# An antibody Fv against RecX

The binder covers a mostly helical surface of the regulatory protein RecX from Pseudomonadaceae. The site takes in the C-terminal helix of the sequence shown, its short tail, and an earlier loop with the helices on either side. It mixes hydrophobic side chains with several arginines.

Target sequence: MPDQILFKPGNPDDKPVKQQLLEAEARSWIRRGYRTTERLEALKALLREKKRPESNISTLVEEMRRQWLRRGEWLS

Starting Fv: VH: EVQLVESGGGLVQPGGSLRLSCAASGFTFSSYNMNWVRQAPGKGLEWVSWIYLNGGRTYYADSVKGRFTISRDNAKNSLSLQMNSLRDEDTAVYYCARTDQQSPKSGMDVWGQGTTVTVSS VL: DIQMTQSPSSVSASVGDRVTITCRASQGVVFWPAWYQQKPGKAPKFLIYAASKLKSGVPSRFSGSGSGTDFTLTISSLQPEDFATYYCLQDGDNGPTFGGGTKVEIK

Backbone model:
């Protein structure tokens, strides 16, 4: 849980490992094409089948939106 | 106070060039993506161009691609739009706007008041 | 490119009325649209992000909803300061695309 993060842009070394893993997963799903509304609903359904809690799914999808806005940092 | 102030608008003939500037103050400019958005008289909003916070990636609307160049100078807290080969349909009020991509509540949250470009033969 | 079609293009309404504005995308949008308000002679104001989440300071009479390709903005009880033009926006693979706008006018 990244509840103590004072997140600052441009310095990933200041983030807890949990936040770094969340960002990496978010980027991975975006690269795999999970970014349109239909594909995002399909992703949520997939993660529910894998028994991820709803709060975890919601956190991931919110991070995916954030990583999309930051796509210039990492998406080629 | 967080502010964006556009300048450089004016009257220009078709085929001419014009350079718009946007001065940022009251925030860490280099932490925000920036946009140009225009609005022709009596018409809706049209996104024009976007630039990533470090300047390393840019995007353009098809209507301006190849003619307009967005750039930024983070040391001077300024955004620019170089407009070449101007056409009558480029007549508009031009706004600069920032995107706060660090917040999950992100969007174009701060806008300037606009600068007017008139392309007239 | 994703095209955003707003309807209606204008609506005449009275203070206290419920107003609903729709925005339809030509294909699935990337990460849900935003909504902006613009008064004459002024720059746009950011109202709603991620289809339904209100920006800080936006009155609770504004709400957004929708999924897939169909999204709505609702003003539950129109106030004098709400007479404006409203735009939806998506930020997709080829950059942002605004809808054509909906003008909310005094009846």
């Amino acid at each position: 849980m990244p509840d103590q993060i004072l997140f600052k842009p441009g310095n990933p070394d200041d983030k807890p490992v949990k936040q770094q893993l969340l960002e990496a997963e978010a980027r991975s799903w975006i690269r795999r094409g999970y970014r349109t509304t239909e594909r995002l609903e399909a992703l949520k359904a997939l993660l529910r089948e894998k028994k991820r809690p709803e709060s975890n799914i919601s956190t991931l999808v919110e991070e995916m939106r954030r990583q999309w806005l930051r796509r210039g940092e990492w998406l080629s | 106070e967080v502010q964006l102030v556009e300048s450089g608008g004016g009257l220009v003939q078709p085929g001419g060039s014009l350079r718009l500037s946007c001065a940022a103050s009251g925030f860490t400019f280099s932490s925000y993506n920036m946009n140009w958005v225009r609005q022709a008289p009596g018409k809706g909003l049209e996104w024009v161009s976007w630039i990533y916070l470090n300047g390393g990636r840019t995007y353009y609307a098809d209507s301006v691609k190849g003619r307009f160049t967005i750039s930024r100078d983070n040391a001077k807290n300024s955004l620019s739009l170089q407009m070449n080969s101007l056409r009558d349909e480029d007549t508009a009020v031009y706004y600069c706007a920032r995107t706060d991509q660090q917040s999950p509540k992100s969007g174009m949250d701060v806008w300037g008041q606009g600068t007017t470009v008139t392309v007239s033969s | 490119d994703i095209q955003m079609t707003q309807s209606p293009s204008s609506v005449s309404a009275s203070v206290g009325d419920r107003v609903t504005i729709t925005c339809r995308a030509s294909q699935g949008v990337v990460f849900w649209p935003a909504w902006y308000q613009q008064k004459p002679g002024k720059a746009p104001k950011f109202l709603i992000y991620a289809a339904s989440k209100l920006k800080s300071g936006v009155p609770s009479r504004f709400s957004g909803s929708g999924s897939g390709t169909d999204f709505t903005l609702t003003i539950s009880s129109l106030q004098p300061e709400d007479f404006a033009t409203y735009y939806c926006l998506q930020d997709g693979d080829n950059g942002p695309t605004f809808g054509g706008g909906t003008k909310v006018e005094i009846k």

All structures and binding outcomes here come from computation, and none has been measured. Binder residues are labelled heavy or light, and numbering runs sequentially along each chain rather than following an antibody scheme. Each variant is built on and compared with the baseline, the best design up to that point.

## Around target Arg35, Arg65 and Trp68

Tryptophan in place of light Asp93, in CDR-L3, is predicted to be deleterious. The aspartate forms a salt bridge with target Arg35, which a neutral indole cannot reproduce. The variant has no reliable modelled pose, so the loss of this charge pair is a likely explanation only. The starting design remains the baseline.

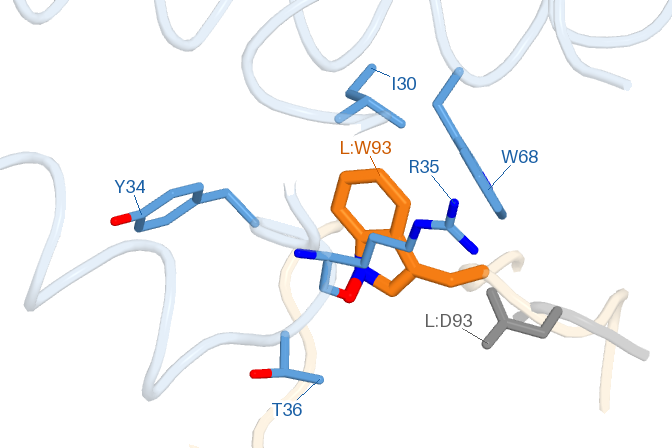
Tryptophan (orange) in place of light Asp93 (gray), with target residues including Tyr34, Arg35 and Trp68 in blue. Only one of the repeated predictions is pictured each time, with dashes for its possible hydrogen bonds; the description keeps to bonds found in a majority of the models.

Glycine in place of light Asp93 is also predicted to be deleterious, and its placement is again uncertain. Since the largest and smallest residues both fall short, the common cause is probably the missing carboxylate opposite target Arg35. The aspartate stays.

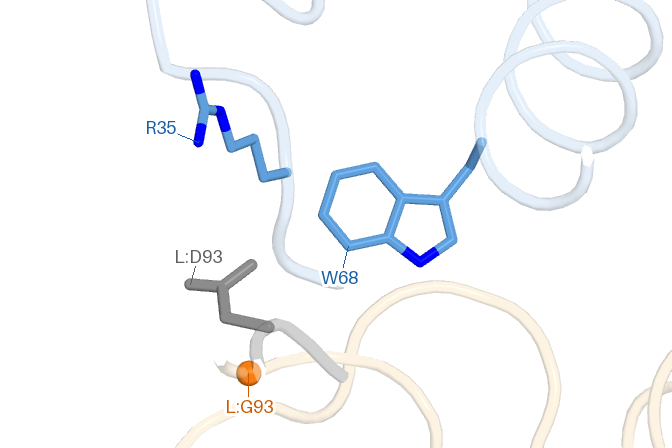
Glycine in place of light Asp93, with target Arg35 and Trp68.

In CDR-H3, tyrosine in place of heavy Ser106 is predicted to be neutral and is not kept. The serine rests against target Leu69 and hydrogen-bonds through its backbone to target Arg65. A backbone bond need not depend on the side chain, which may explain the tolerance, but the tyrosine's contacts cannot be assigned with confidence.

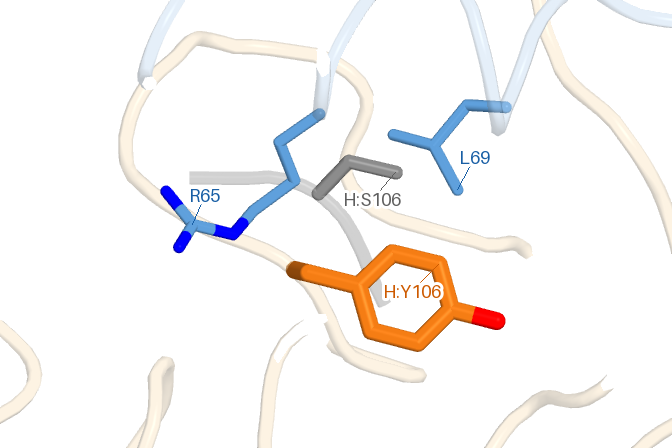
Tyrosine in place of heavy Ser106, with target Arg65 and Leu69.

The prediction for glutamine in place of light Phe31, in CDR-L1, is deleterious. The phenylalanine nestles among target Ile30, Arg35, Leu40, Met64, Arg65 and Trp68, while its backbone hydrogen-bonds to that of Arg35. No dependable pose emerges for the variant, but a smaller, polar amide would plausibly fill this largely hydrophobic pocket poorly. The phenylalanine is retained.

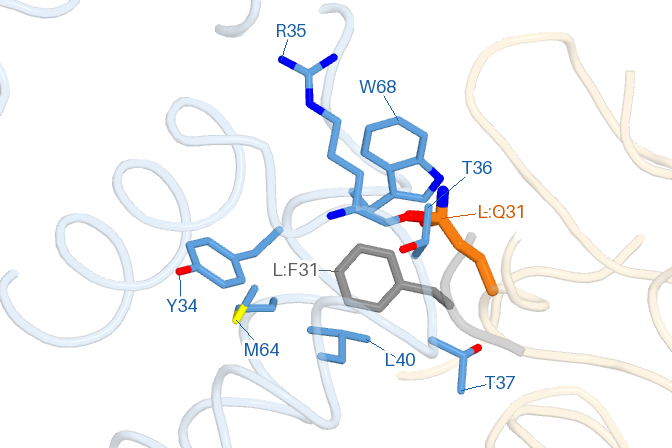
Glutamine in place of light Phe31, with target residues including Arg35, Leu40, Met64 and Trp68.

Tryptophan in place of light Gly92, in CDR-L3, is predicted to be deleterious and is dropped. The glycine only grazes target Trp68 and Arg71, but it lies between light Asp91 and Asp93, which form salt bridges with target Arg71 and Arg35 respectively. A bulky ring may disturb that arrangement, although the variant's geometry is too uncertain to confirm this.

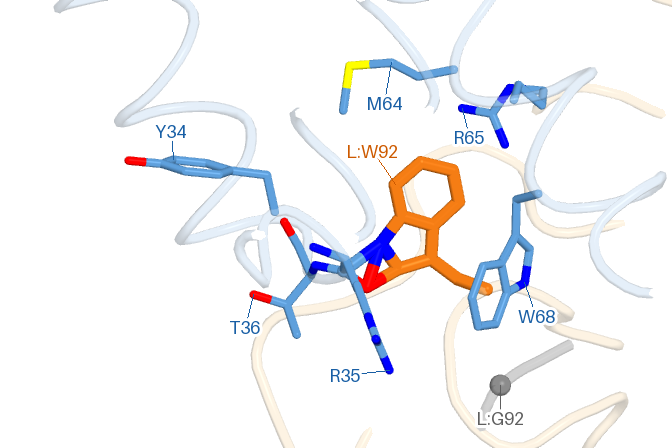
Tryptophan in place of light Gly92, with target residues including Arg35, Met64 and Trp68.

## Along CDR-L1 and CDR-H3

Methionine in place of light Gly28, in CDR-L1, comes out neutral in the prediction. The glycine makes only glancing contact with target Thr36, Thr37 and Glu38, whereas methionine lies against Thr36 and Glu38. Elsewhere, heavy Gln102 gains a backbone hydrogen bond to target Arg66. The added contacts bring no clear advantage, perhaps because this polar edge offers a hydrophobic side chain little, and the baseline is unchanged.

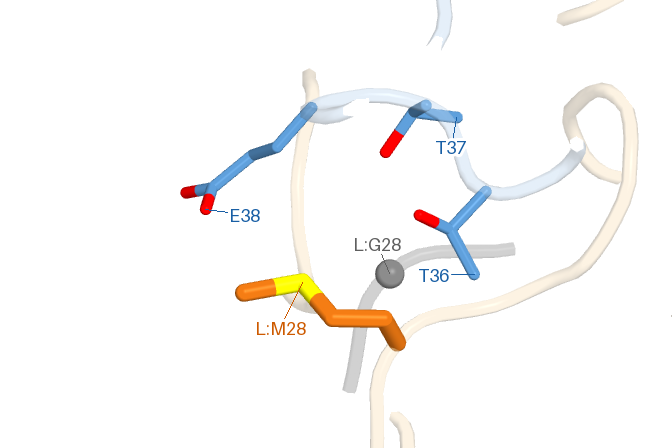
Methionine in place of light Gly28, with target Thr36, Thr37 and Glu38.

Glutamate in place of heavy Gln102, in CDR-H3, is likewise predicted to be neutral. The glutamine just brushes target Phe7 and Arg66. The glutamate holds no lasting contact, and neighbouring heavy Gln101 loses its packing against target Leu69. The position appears to contribute little with either residue, and the mutation is set aside.

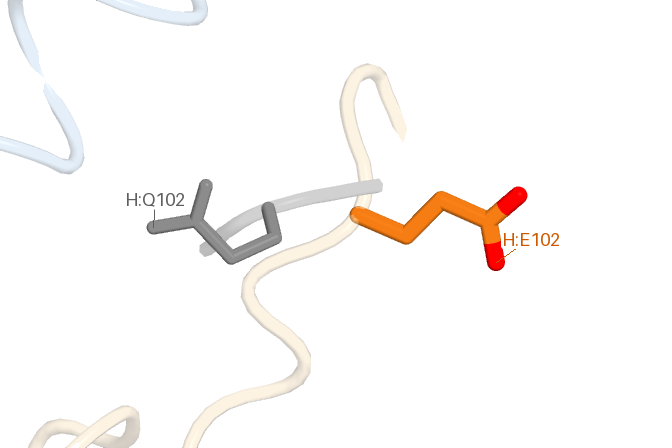
Glutamate in place of heavy Gln102, with the old binder laid onto the new pose and no target residue near enough to draw.

With isoleucine in place of light Val30, in CDR-L1, the predicted effect is deleterious. The valine sits against target Arg35 and Trp68, next to the pocket that holds light Phe31. Isoleucine is only one carbon larger, which suggests a tight fit, but there is no trustworthy pose to show a clash. The baseline keeps valine.

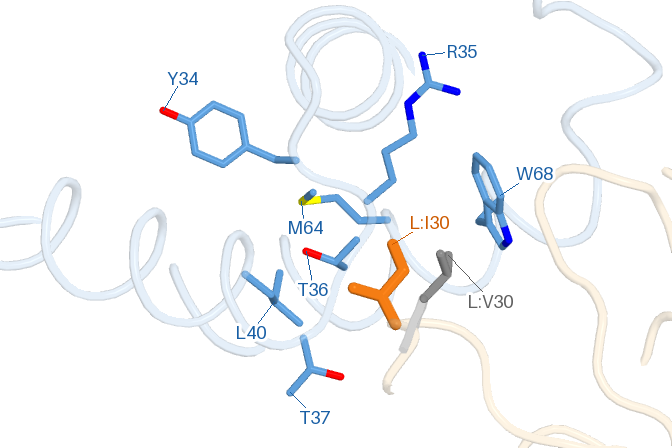
Isoleucine in place of light Val30, with target residues including Arg35, Thr36 and Trp68.

Leucine in place of heavy Gln101, in CDR-H3, is predicted to be beneficial. The glutamine contacts only target Leu69. Leucine keeps that contact, also packs against target Arg70, and makes a backbone hydrogen bond to it. A nonpolar side chain probably suits the surface formed by Leu69 and the aliphatic part of Arg70 better than an amide does. This variant becomes the baseline.

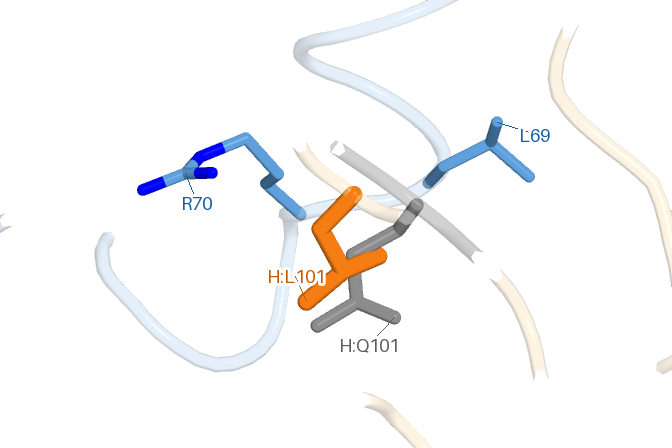
Leucine in place of heavy Gln101, with target Leu69 and Arg70.

## CDR-H1 and CDR-H2 at the target's C-terminal end

Leucine in place of heavy Asn33, in CDR-H1, is predicted to be beneficial too, and is carried forward. The asparagine hydrogen-bonds to the backbone of target Leu69, a residue the leucine hardly reaches. The gains appear nearby: heavy Trp50 now packs against target Arg71, and heavy Tyr52 trades its hydrogen bond to target Glu73 for bonds to the backbone of target Leu69 and Gly72. The benefit therefore seems indirect, arising from how CDR-H2 settles on the end of the helix.

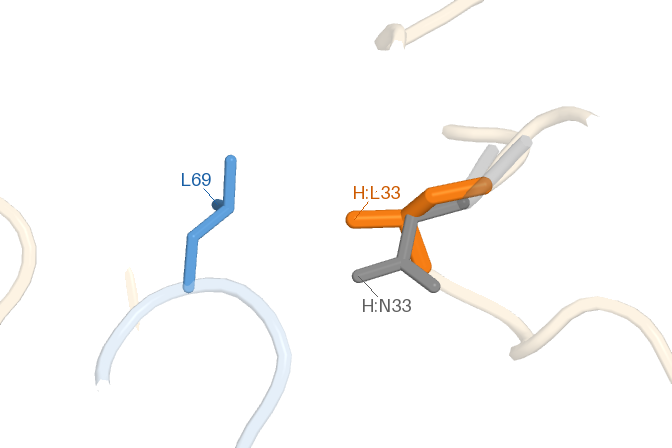
Leucine in place of heavy Asn33, with target Leu69.

For asparagine in place of heavy Ser31, also in CDR-H1, the prediction is neutral. Neither residue engages the target consistently, which fits the result. The backbone hydrogen bond from heavy Leu101 to target Arg70 disappears without evident cost. Serine stays in the baseline.

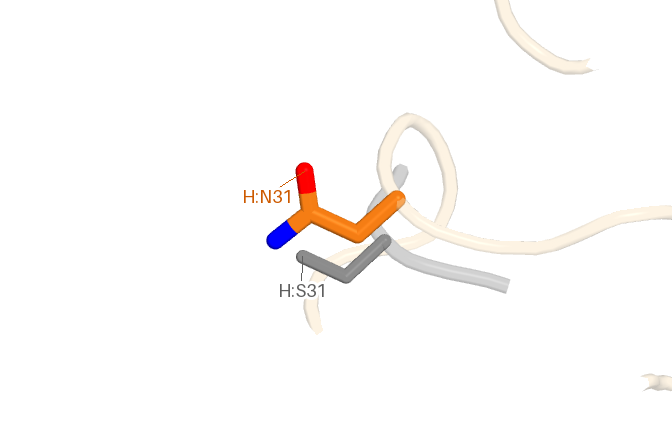
Asparagine in place of heavy Ser31, with no target residue near enough to draw.

Arginine in place of heavy Tyr52, in CDR-H2, is predicted to be strongly deleterious and is discarded. The tyrosine lies across target Arg70, Gly72 and Glu73 while hydrogen-bonding to the backbone of target Leu69 and Gly72. The variant cannot be placed reliably. Arginine probably loses the fit of the ring, and it may also bring an unfavorable positive charge close to target Arg70 and Arg71.

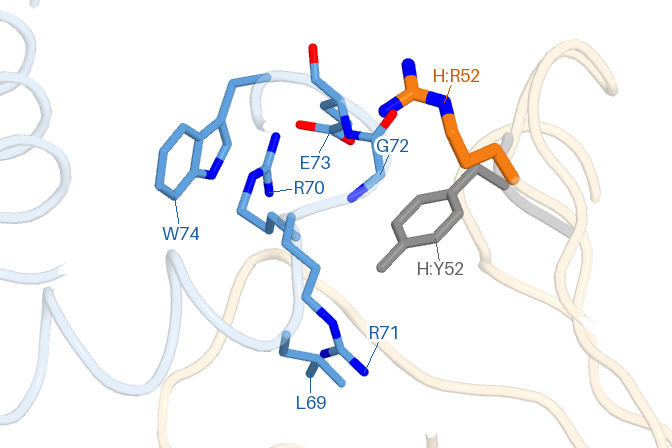
Arginine in place of heavy Tyr52, laid onto the earlier design's pose, with target Leu69 through Trp74.

Phenylalanine in place of heavy Arg57, further along CDR-H2, is predicted to be deleterious. Both residues cover target Gly72, but only arginine hydrogen-bonds to the backbone of target Leu75. Light Tyr49 also loses its packing against target Arg65. The ring's lack of a hydrogen-bond donor is a plausible cause, and arginine is retained.

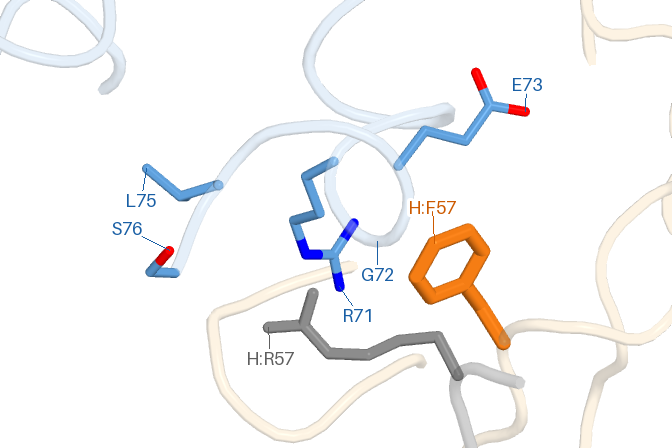
Phenylalanine in place of heavy Arg57, with target residues including Gly72, Leu75 and Ser76.

## The rim of the site and the end of the helix

Proline in place of light Gly28, in CDR-L1, is predicted to be neutral and is not adopted. It turns a faint contact with target Thr36 into steady packing. Light Trp32 and Ala50 gain contact with target Arg65, while heavy Ser106 loses its backbone hydrogen bond to that residue. With glycine, methionine and proline faring alike, this position looks permissive.

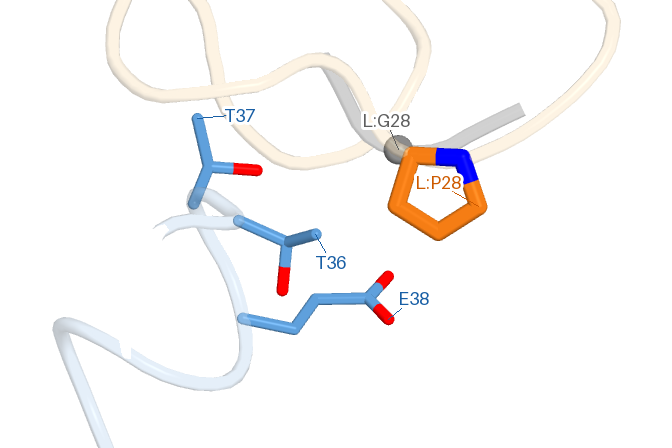
Proline in place of light Gly28, with target Thr36, Thr37 and Glu38.

Tryptophan in place of heavy Tyr52 has a deleterious predicted effect. The indole still covers target Arg70, Gly72 and Glu73, but the hydrogen bonds to the backbone of target Leu69 and Gly72 are gone. Heavy Trp50 also loses its packing against target Arg71, as does heavy Tyr59 against target Gly72. Together with the arginine variant, this suggests that the site needs both the size of tyrosine's ring and its hydroxyl. Tyrosine stays.

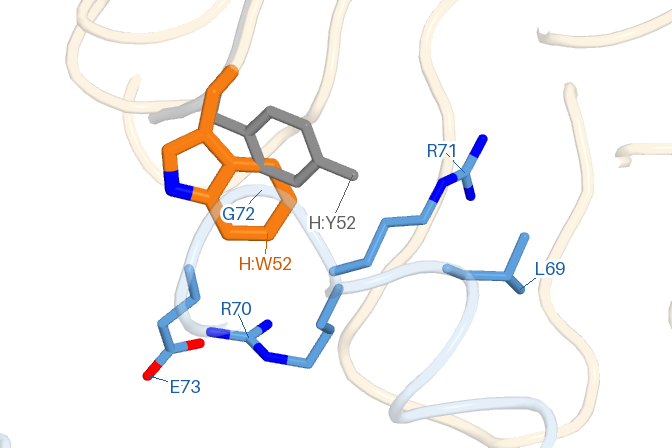
Tryptophan in place of heavy Tyr52, with target Leu69 through Glu73.

Glutamate in place of heavy Lys105, in CDR-H3, is predicted to be beneficial and joins the baseline. Neither residue makes a persistent contact with the target. Light Trp32 gains packing against target Arg65 and loses it against target Thr37, and heavy Ser106 loses its backbone hydrogen bond to Arg65. These shifts do not clearly explain the result. One possibility is that the charge reversal suits the arginine-rich helix at longer range.

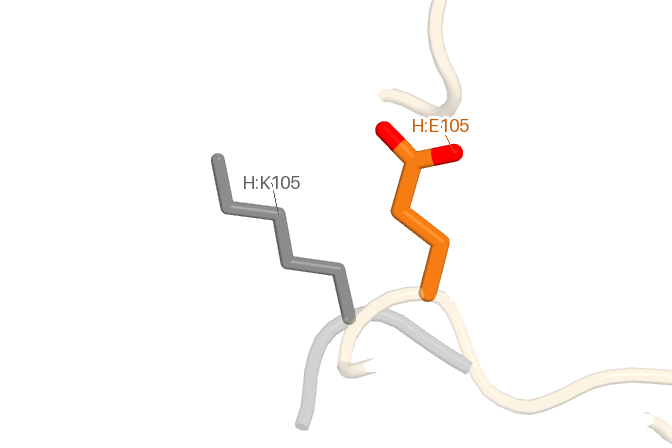
Glutamate in place of heavy Lys105, with no target residue near enough to draw.

## The whole interface

The best design carries leucine in place of heavy Asn33, leucine in place of heavy Gln101 and glutamate in place of heavy Lys105, with the light chain unchanged. It is predicted to be far better than the starting design, and its interface is modelled with confidence.

Final Fv: VH: EVQLVESGGGLVQPGGSLRLSCAASGFTFSSYLMNWVRQAPGKGLEWVSWIYLNGGRTYYADSVKGRFTISRDNAKNSLSLQMNSLRDEDTAVYYCARTDLQSPESGMDVWGQGTTVTVSS VL: DIQMTQSPSSVSASVGDRVTITCRASQGVVFWPAWYQQKPGKAPKFLIYAASKLKSGVPSRFSGSGSGTDFTLTISSLQPEDFATYYCLQDGDNGPTFGGGTKVEIK

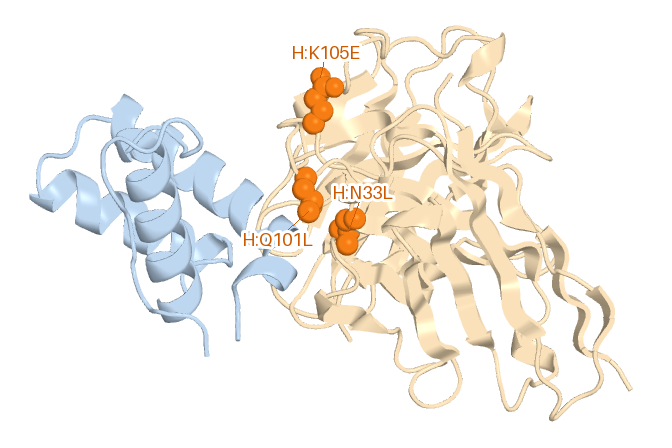
The final complex, with the target in pale blue, the binder in pale orange and the side chains that differ from the start as orange spheres.

On the light chain, the predictions favor the hydrophobic ring of Phe31 in the pocket lined by target Leu40, Met64 and Trp68. They also favor a compact valine at light position 30, glycine at 92 and an acidic side chain at 93, facing target Arg35. Light Asp91 and Lys53 add salt bridges to target Arg71 and Glu62 respectively, though no variant tests them.

On the heavy chain, they favor Tyr52 and Arg57, whose side chains hydrogen-bond to the target backbone at the end of the helix and in the tail. Leucine is preferred to an amide at heavy position 101, against target Leu69 and Arg70, and at heavy position 33, where it seems to act through its neighbours. Glutamate is preferred to lysine at heavy position 105, although adding an acid at 102 makes no clear difference.

The predictions argue against extra bulk at light positions 30 and 92, a polar replacement for light Phe31, removing the charge of light Asp93, and giving up the hydrogen bonds of heavy Tyr52 or Arg57. Arginine at heavy position 52 is the most costly choice tried. Light position 28 and heavy positions 31, 102 and 106 tolerate the mutations tested but gain nothing from them.